Substitutions in a minibinder against an Araneus ventricosus RNase H-like domain protein

The target was the reverse transcriptase RNase H-like domain-containing protein from Araneus ventricosus.

Target sequence: MAKATLLYHPSVDAKLALVTDSRDFAMGGVLQEISSNGPKPLGFFPKKLSPTQCKYSTYDRELLAAYSAIQHFRHLLEARVFTLYVDHKPLIFAFKQKQGKATPRRLKQLDFISQFTTDIKCLPGKGNVVADTLSRICEIQFSSLSDLEL

Starting binder: SIPELQFEAMIFLARRYFKRQAEAYKRGKDEYADEISQALAEAMNKLYAKAQELIKNGGSEEEFKKARDEIYKEYHDKVSEILNR

A model of the two together, with the target as the first chain:
Amino acid sequence: MAKATLLYHPSVDAKLALVTDSRDFAMGGVLQEISSNGPKPLGFFPKKLSPTQCKYSTYDRELLAAYSAIQHFRHLLEARVFTLYVDHKPLIFAFKQKQGKATPRRLKQLDFISQFTTDIKCLPGKGNVVADTLSRICEIQFSSLSDLEL
Amino acid sequence: SIPELQFEAMIFLARRYFKRQAEAYKRGKDEYADEISQALAEAMNKLYAKAQELIKNGGSEEEFKKARDEIYKEYHDKVSEILNR
């Protein structure tokens, strides 16, 4: 059973970044402190998806991941400035739109997240990071491109 | 800059971490998830420590990239070993 790990406590008044993600069988979050000298890792939130949650759309899995990660790190995120990084652009637009026809679950989760932050960004493009990394890793001899999965 | 490179490296590791955690759960190997999380923590701590060292000592971006790539390989090999047990 996976458990969350907290490496450090954040500095007083530190700005934070929360990165969330979902996959077919899991979701998770990574919390970082942001400073001029670079990010400091604070903690991780891995969680297995239930069978029902595995059948969610990509949108609903990404929303659940953000919601769940904020709940997990709530005690660190309350009363702090932080940026939420997600990997699914339609989710970013949902926070900017009127929610006339969203399901009750979507509305609840979007409202909860909005109480914590309105600074929601897309992760940098996989192509830039993956392409540069593939070039360097091929020089170091990795066995499979799937290990760099886009 | 070194802080920007470190941020990019942490995002890369986070994405790989999410993928490998999902693979562990898919295979029914939930007990390995904590070891995969520990491997990520070690890799991110090494990235942070190296970035701070180079920033303090006026080190180059190329020096950071070298260390980053070594950390990437160590993380990859550690997690592959965990999942192939």
């Amino acid at each position: 059973m996976a458990k969350a790990t907290l490496l450090y406590h954040p500095s007083v008044d530190a700005k934070l970044a929360l990165v969330t993600d979902s996959r077919d069988f899991a979701m998770g979050g990574v919390l970082q402190e942001i400073s001029s000298n670079g990010p400091k890792p604070l903690g991780f939130f891995p969680k297995k998806l239930s069978p029902t949650q595995c059948k969610y759309s990509t949108y609903d899995r990404e929303l659940l991941a953000a919601y769940s990660a904020i709940q997990h790190f709530r005690h660190l995120l309350e009363a702090r400035v932080f940026t939420l990084y997600v990997d699914h652009k339609p989710l970013i637009f949902a926070f900017k739109q009127k929610q006339g026809k969203a399901t009750p679950r979507r509305l609840k989760q979007l409202d909860f997240i909005s109480q914590f932050t309105t600074d929601i960004k897309c992760l940098p493009g996989k192509g830039n990071v993956v392409a540069d990394t593939l070039s360097r890793i091929c020089e170091i001899q990795f066995s499979s491109l799937s290990d760099l999965e886009l | 800059s070194i802080p920007e490179l470190q941020f990019e490296a942490m995002i890369f590791l986070a994405r790989r971490y999410f993928k490998r955690q999902a693979e562990a759960y898919k295979r029914g190997k939930d007990e390995y998830a904590d070891e995969i999380s520990q491997a990520l923590a070690e890799a991110m701590n090494k990235l942070y420590a190296k970035a701070q060292e180079l920033i303090k000592n006026g080190g180059s971006e190329e020096e950071f990239k070298k260390a980053r790539d070594e950390i990437y390989k160590e993380y990859h090999d550690k997690v592959s070993e965990i999942l192939n047990r």

All structures and binding outcomes here came from computation, and none was measured in an experiment.

Step 1 applied Y17F+K73S to the starting binder, which served as the template, meaning the best design so far. Binder Y17, in helix 1, had rested on target F44, and binder K73, in helix 3, on target I140. With the pair introduced, the predicted verdict for binding was impairment. F17 moved to target P46 and S73 to target F142, while binder F12 lost target V129 and T133 and binder R15 lost target K126. Removing the tyrosine hydroxyl or shortening the lysine may have loosened the fit, but the effects could not be separated.

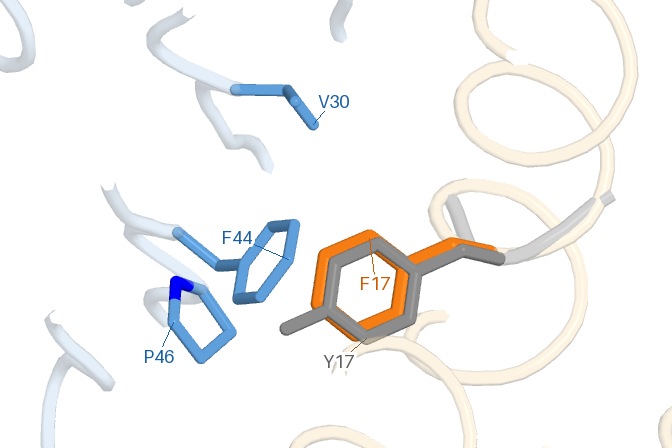
Y17F beside target V30, F44 and P46, with the old side chain gray, the new one orange and target residues blue. The close-ups each come from a single predicted structure, whose polar contacts are dashed; the text goes by what most predictions agree on, which may be fewer bonds.

Step 2 was F12Y, in helix 1, where the phenylalanine had lain against target V129 and T133. The variant was likely a poorer binder than the template. Y12 found no lasting partner, and in binder helix 3 the salt bridge from R68 to target D132 and the contact from D69 to target R136 disappeared. The added hydroxyl may have been hard to accommodate against this largely nonpolar patch.

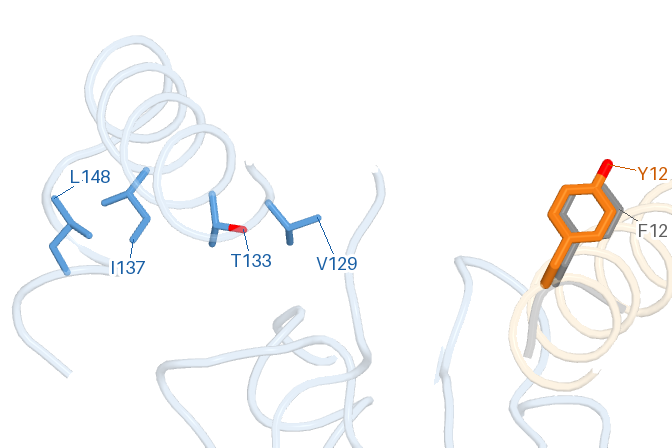
F12Y with target V129, T133, I137 and L148.

Step 3 was F18N. This helix 1 ring had covered target V19, T20, D21, G28, G29 and V30, on the strands of the site. Against the template, predicted binding was far weaker. The variant could not be placed on the target with confidence, so no new contacts could be read. Glycines leave room for a flat ring to lie close to the backbone, and a small, polar asparagine probably could not fill that space.

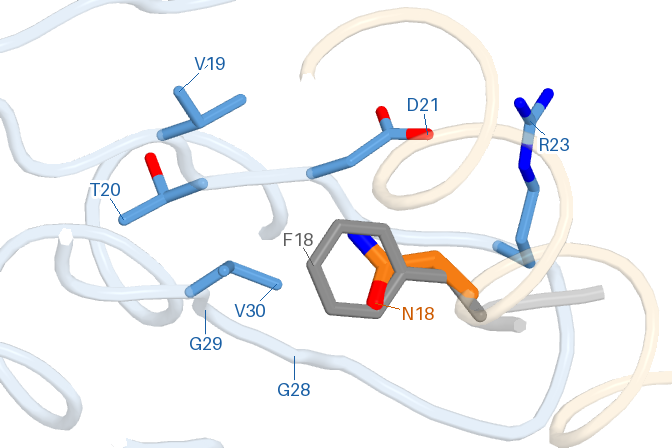
F18N with target V19, T20, D21, R23, G28, G29 and V30.

Step 4 concerned M10L+H76D. Binder M10, in helix 1, had touched target Q32, P39 and P41. Binder H76, in helix 3, had leaned on target F142 and D147 and hydrogen-bonded to the latter. The pair hurt predicted binding. L10 kept target Q32 and P39 but missed P41, and D76 held no stable contact. Aspartate would replace a hydrogen-bond partner of target D147 with a like charge, a plausible cost, although the shorter reach of leucine could also have contributed.

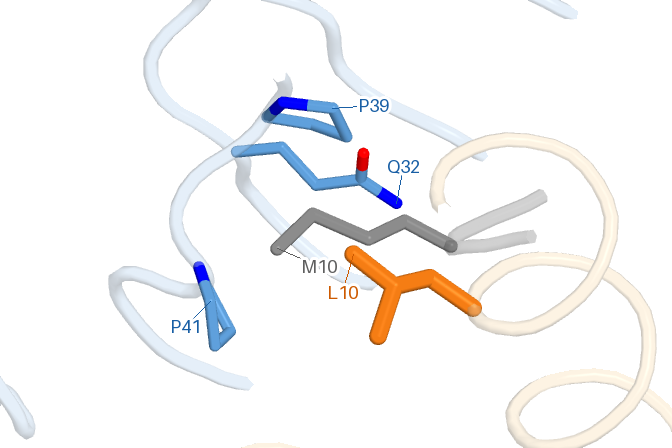
M10L with target Q32, P39 and P41.

Step 5 assessed Y25T+I55V. Binder Y25, in helix 1, had spanned target A2, A26, K47 and K48, and binder I55, in helix 2, had met target N37. The variant was predicted to bind far less strongly than the template. T25 reached only target F25 and K48, V55 had no regular partner, and binder Q52 lost its hydrogen bond to the backbone of target N37. Both side chains had shrunk, so lost packing was the likely cause, though neither substitution was tested alone.

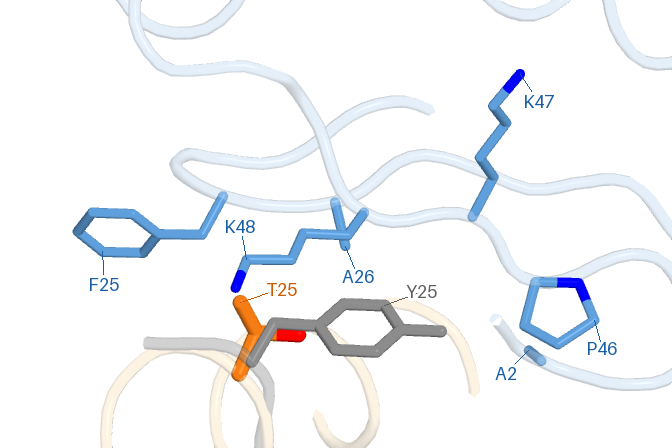
Y25T with target A2, F25, A26, P46, K47 and K48.

Step 6 was A22L, at a helix 1 alanine that had sat against target R23. Swapping in leucine left a much weaker binder in the prediction. No reliable bound arrangement emerged. The alanine probably occupied a tight spot, where a branched side chain would hold the helix away from the target.

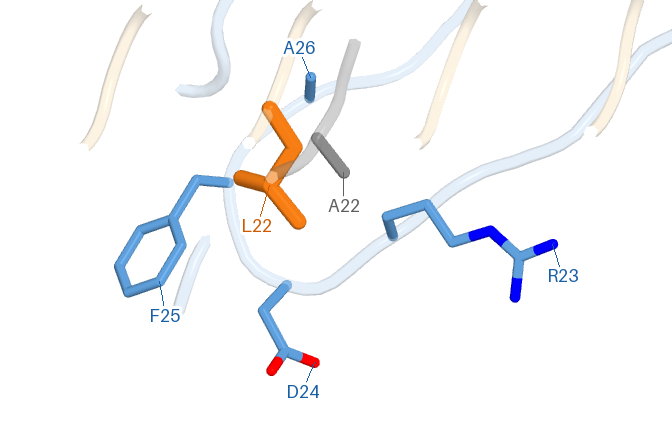
A22L with target R23, D24, F25 and A26.

Step 7 was D30T, in helix 2, where the aspartate had formed a salt bridge with target K48. With threonine introduced, the computed verdict was severe impairment. T30 made no persistent contact, the binder shifted on the target, and binder F12 and R15 lost contacts. The charge pair may have fixed this end of the binder in place, which a neutral side chain could not do.

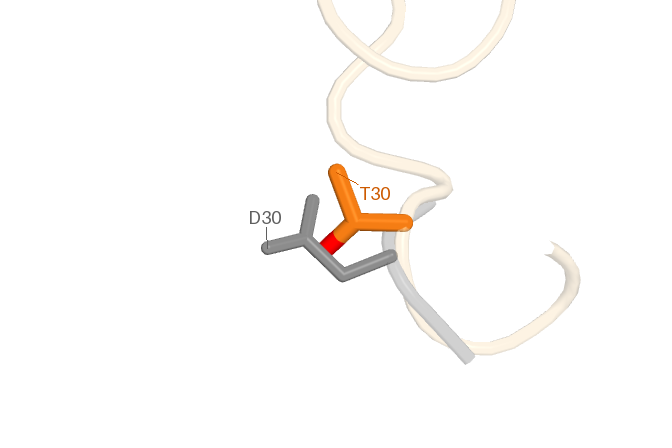
D30T, with the old binder laid onto the new pose and no target residue near enough to draw.

Step 8 was K26W. The helix 1 lysine had lain along target F25. The variant was likely a worse binder than the template. W26 still touched target F25 but gained no other partner, while binder F12 lost target V129 and T133 and binder R15 lost target K126. The rigid ring may have tilted the helix, but the local contacts did not explain the result.

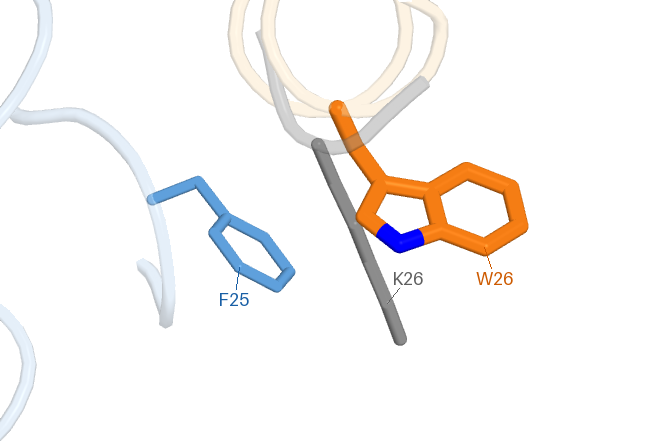
K26W beside target F25.

Step 9 combined D34N+Y72H. Binder D34, in helix 2, had hydrogen-bonded to the backbone of target K3, and binder Y72, in helix 3, had touched target T133. Compared with the template, predicted binding was about equivalent. N34 settled against target M1, H72 had no consistent partner, and binder M10 and A14 lost target Q32 and V30, respectively. The original contacts seemed dispensable, unless opposing effects had cancelled. The template was retained.

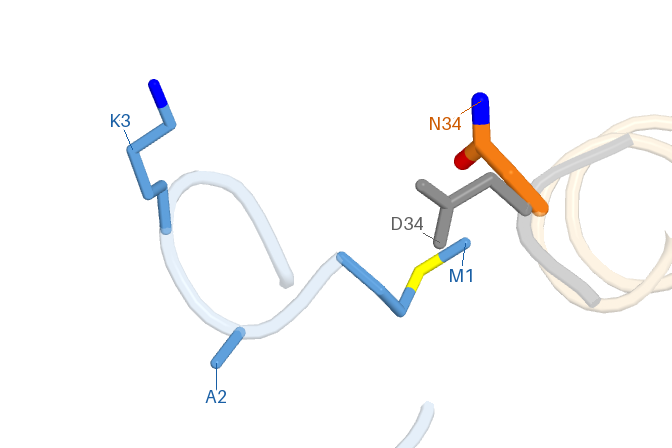
D34N with target M1, A2 and K3.

Step 10 turned to F18Y, at the ring that had covered target V19 to D21 and G28 to V30. It badly hurt predicted binding. As with asparagine, no trustworthy pose was found. Tyrosine preserved the ring, so aromatic character alone was not enough. The site probably had neither room nor a suitable partner for the hydroxyl, and both variants pointed to a snug fit around phenylalanine.

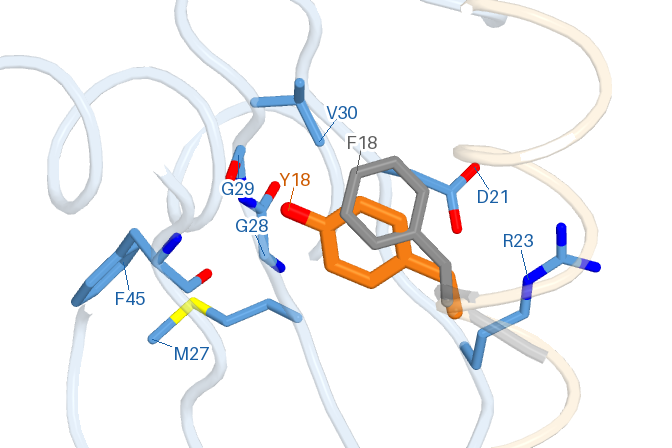
F18Y laid onto the earlier design's pose, with target D21, R23, M27, G28, G29, V30 and F45.

Step 11 assessed D34E, again at the aspartate bonded to the backbone of target K3. The variant was predicted to bind about as strongly as the template and was not adopted. E34 kept the charge but made no steady contact. Together with step 9, this suggested that the hydrogen bond to the target's probably mobile N-terminus contributed little.

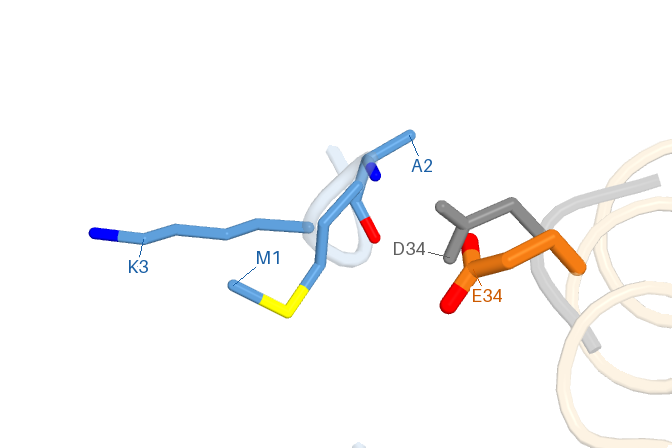
D34E with target M1, A2 and K3.

Step 12 was Q21T, at a helix 1 glutamine that had only grazed target P46. Swapping in threonine gave a stronger predicted binder. T21 packed against that proline. A compact, branched side chain with a methyl group may have suited the nonpolar ring better than a long, flexible amide. The Q21T design became the template.

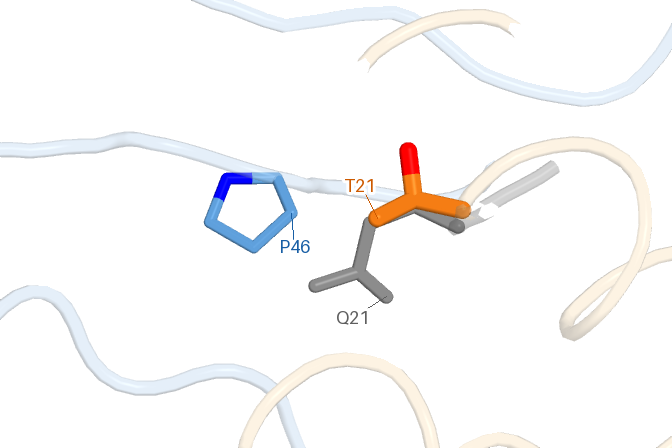
Q21T beside target P46.

Step 13 was K19R, in helix 1, where the lysine had brushed target R23, D147 and E149. With arginine introduced, the predicted verdict was essentially no change. R19 lay near the like charge of target R23, and binder F12 and Y72 both lost target T133. A loosely engaged position apparently tolerated either basic residue. The template kept its lysine.

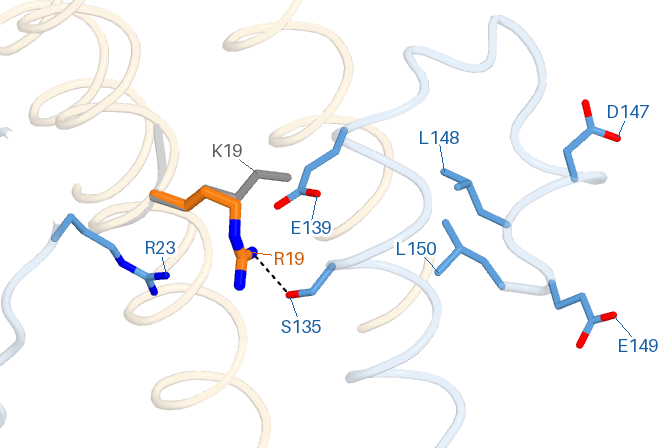
K19R with target R23, D147, E149 and neighboring residues.

Step 14 paired A41R+K73R. Binder A41, in helix 2, had touched target L7 and F44, and binder K73 had touched target I140 and F142. The variant was likely a better binder than the template. R41 lay on target F44, whereas R73 had no stable partner. Binder S37 also reached target F44, binder M10 reached target K40, and binder Y25 gained a hydrogen bond to the backbone of target K47. Binder P3, F12 and Y48 lost contacts. Arginine can lie favorably along an aromatic ring, which may have helped, but neither substitution could be credited alone. Both joined Q21T in the template.

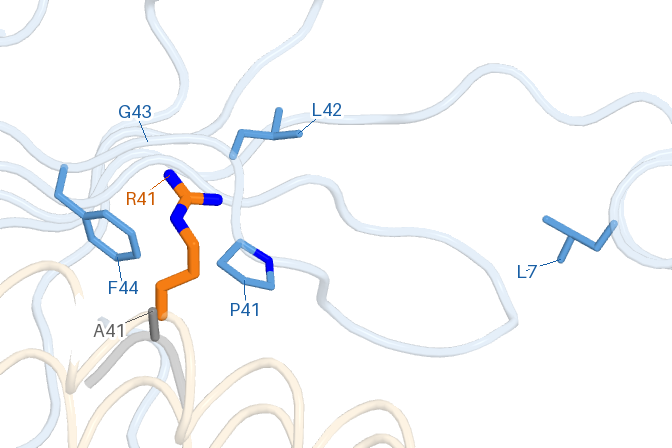
A41R with target L7, P41, L42, G43 and F44.

Step 15 was R16F, at a helix 1 arginine that had no dependable target contact in the current template. Against that template, predicted binding was about equal. F16 found no lasting partner either, so the added hydrophobic surface presumably went unused. The arginine stayed.

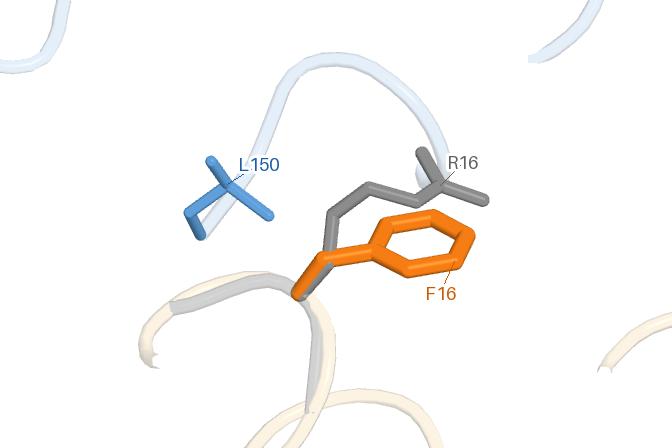
R16F near target L150, with the old binder laid onto the new pose.

Step 16 concerned Q6S. This helix 1 glutamine had rested on target P39 and hydrogen-bonded to its backbone. The substitution helped predicted binding. S6 only skimmed the proline, but binder P3 and I55 now met target N37, and binder Y48 regained target P39. The contacts that binder M10, Y25 and S37 had gained in step 14 were lost. The smaller side chain may have let the binder settle closer to the target loop around N37, outweighing the hydrogen bond. Q6S was carried forward.

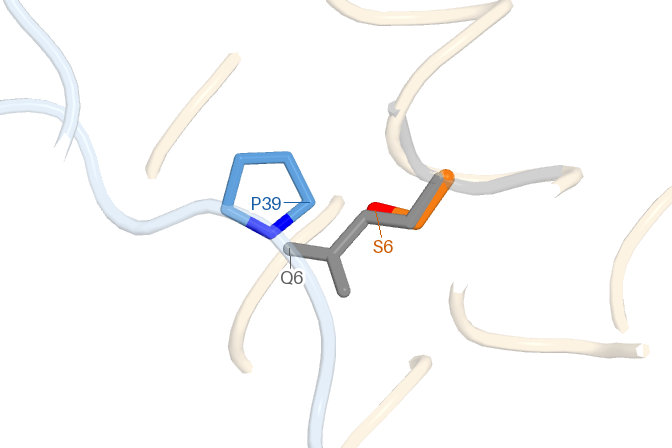
Q6S beside target P39, with the old binder laid onto the new pose.

The best design overall carried Q6S+Q21T+A41R+K73R. It was predicted to bind far better than the starting binder, and its interface was modelled with confidence. In this complex binder R73 touched target Q141, while the contact between binder T21 and target P46 was no longer evident, leaving that explanation tentative.

Final binder: SIPELSFEAMIFLARRYFKRTAEAYKRGKDEYADEISQALREAMNKLYAKAQELIKNGGSEEEFKKARDEIYREYHDKVSEILNR

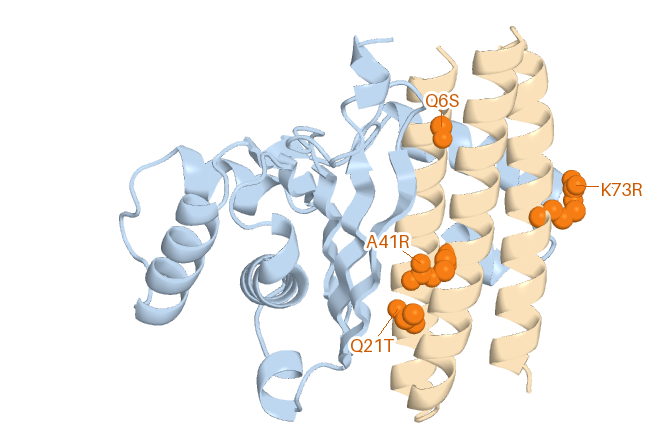
The whole final complex, with the target pale blue, the binder pale orange and the side chains that differ from the start shown as orange spheres.

The predictions favored a binder whose helix 1 fitted closely against the target's strands. The clearest preferences were phenylalanine at binder position 18, over target V19 to D21 and G28 to V30, a small residue at position 22, against target R23, and aspartate at position 30, paired with target K48. Phenylalanine was also preferred to tyrosine at binder position 12. Paired substitutions gave less direct support for keeping binder Y25 near target K47 and K48, M10 on target P39, and H76 beside target F142 and D147. Binder F7, R15 and M44 remained in the interface but were never varied.

Predicted gains came from compact serine and threonine at binder positions 6 and 21, near target P39 and P46, and from arginines at 41 and 73 taken together. Binder positions 16, 19 and 34 tolerated the substitutions tried. The predictions argued against a polar residue or an added hydroxyl at binder position 18, added bulk at 22 or 26, and loss of the negative charge at 30.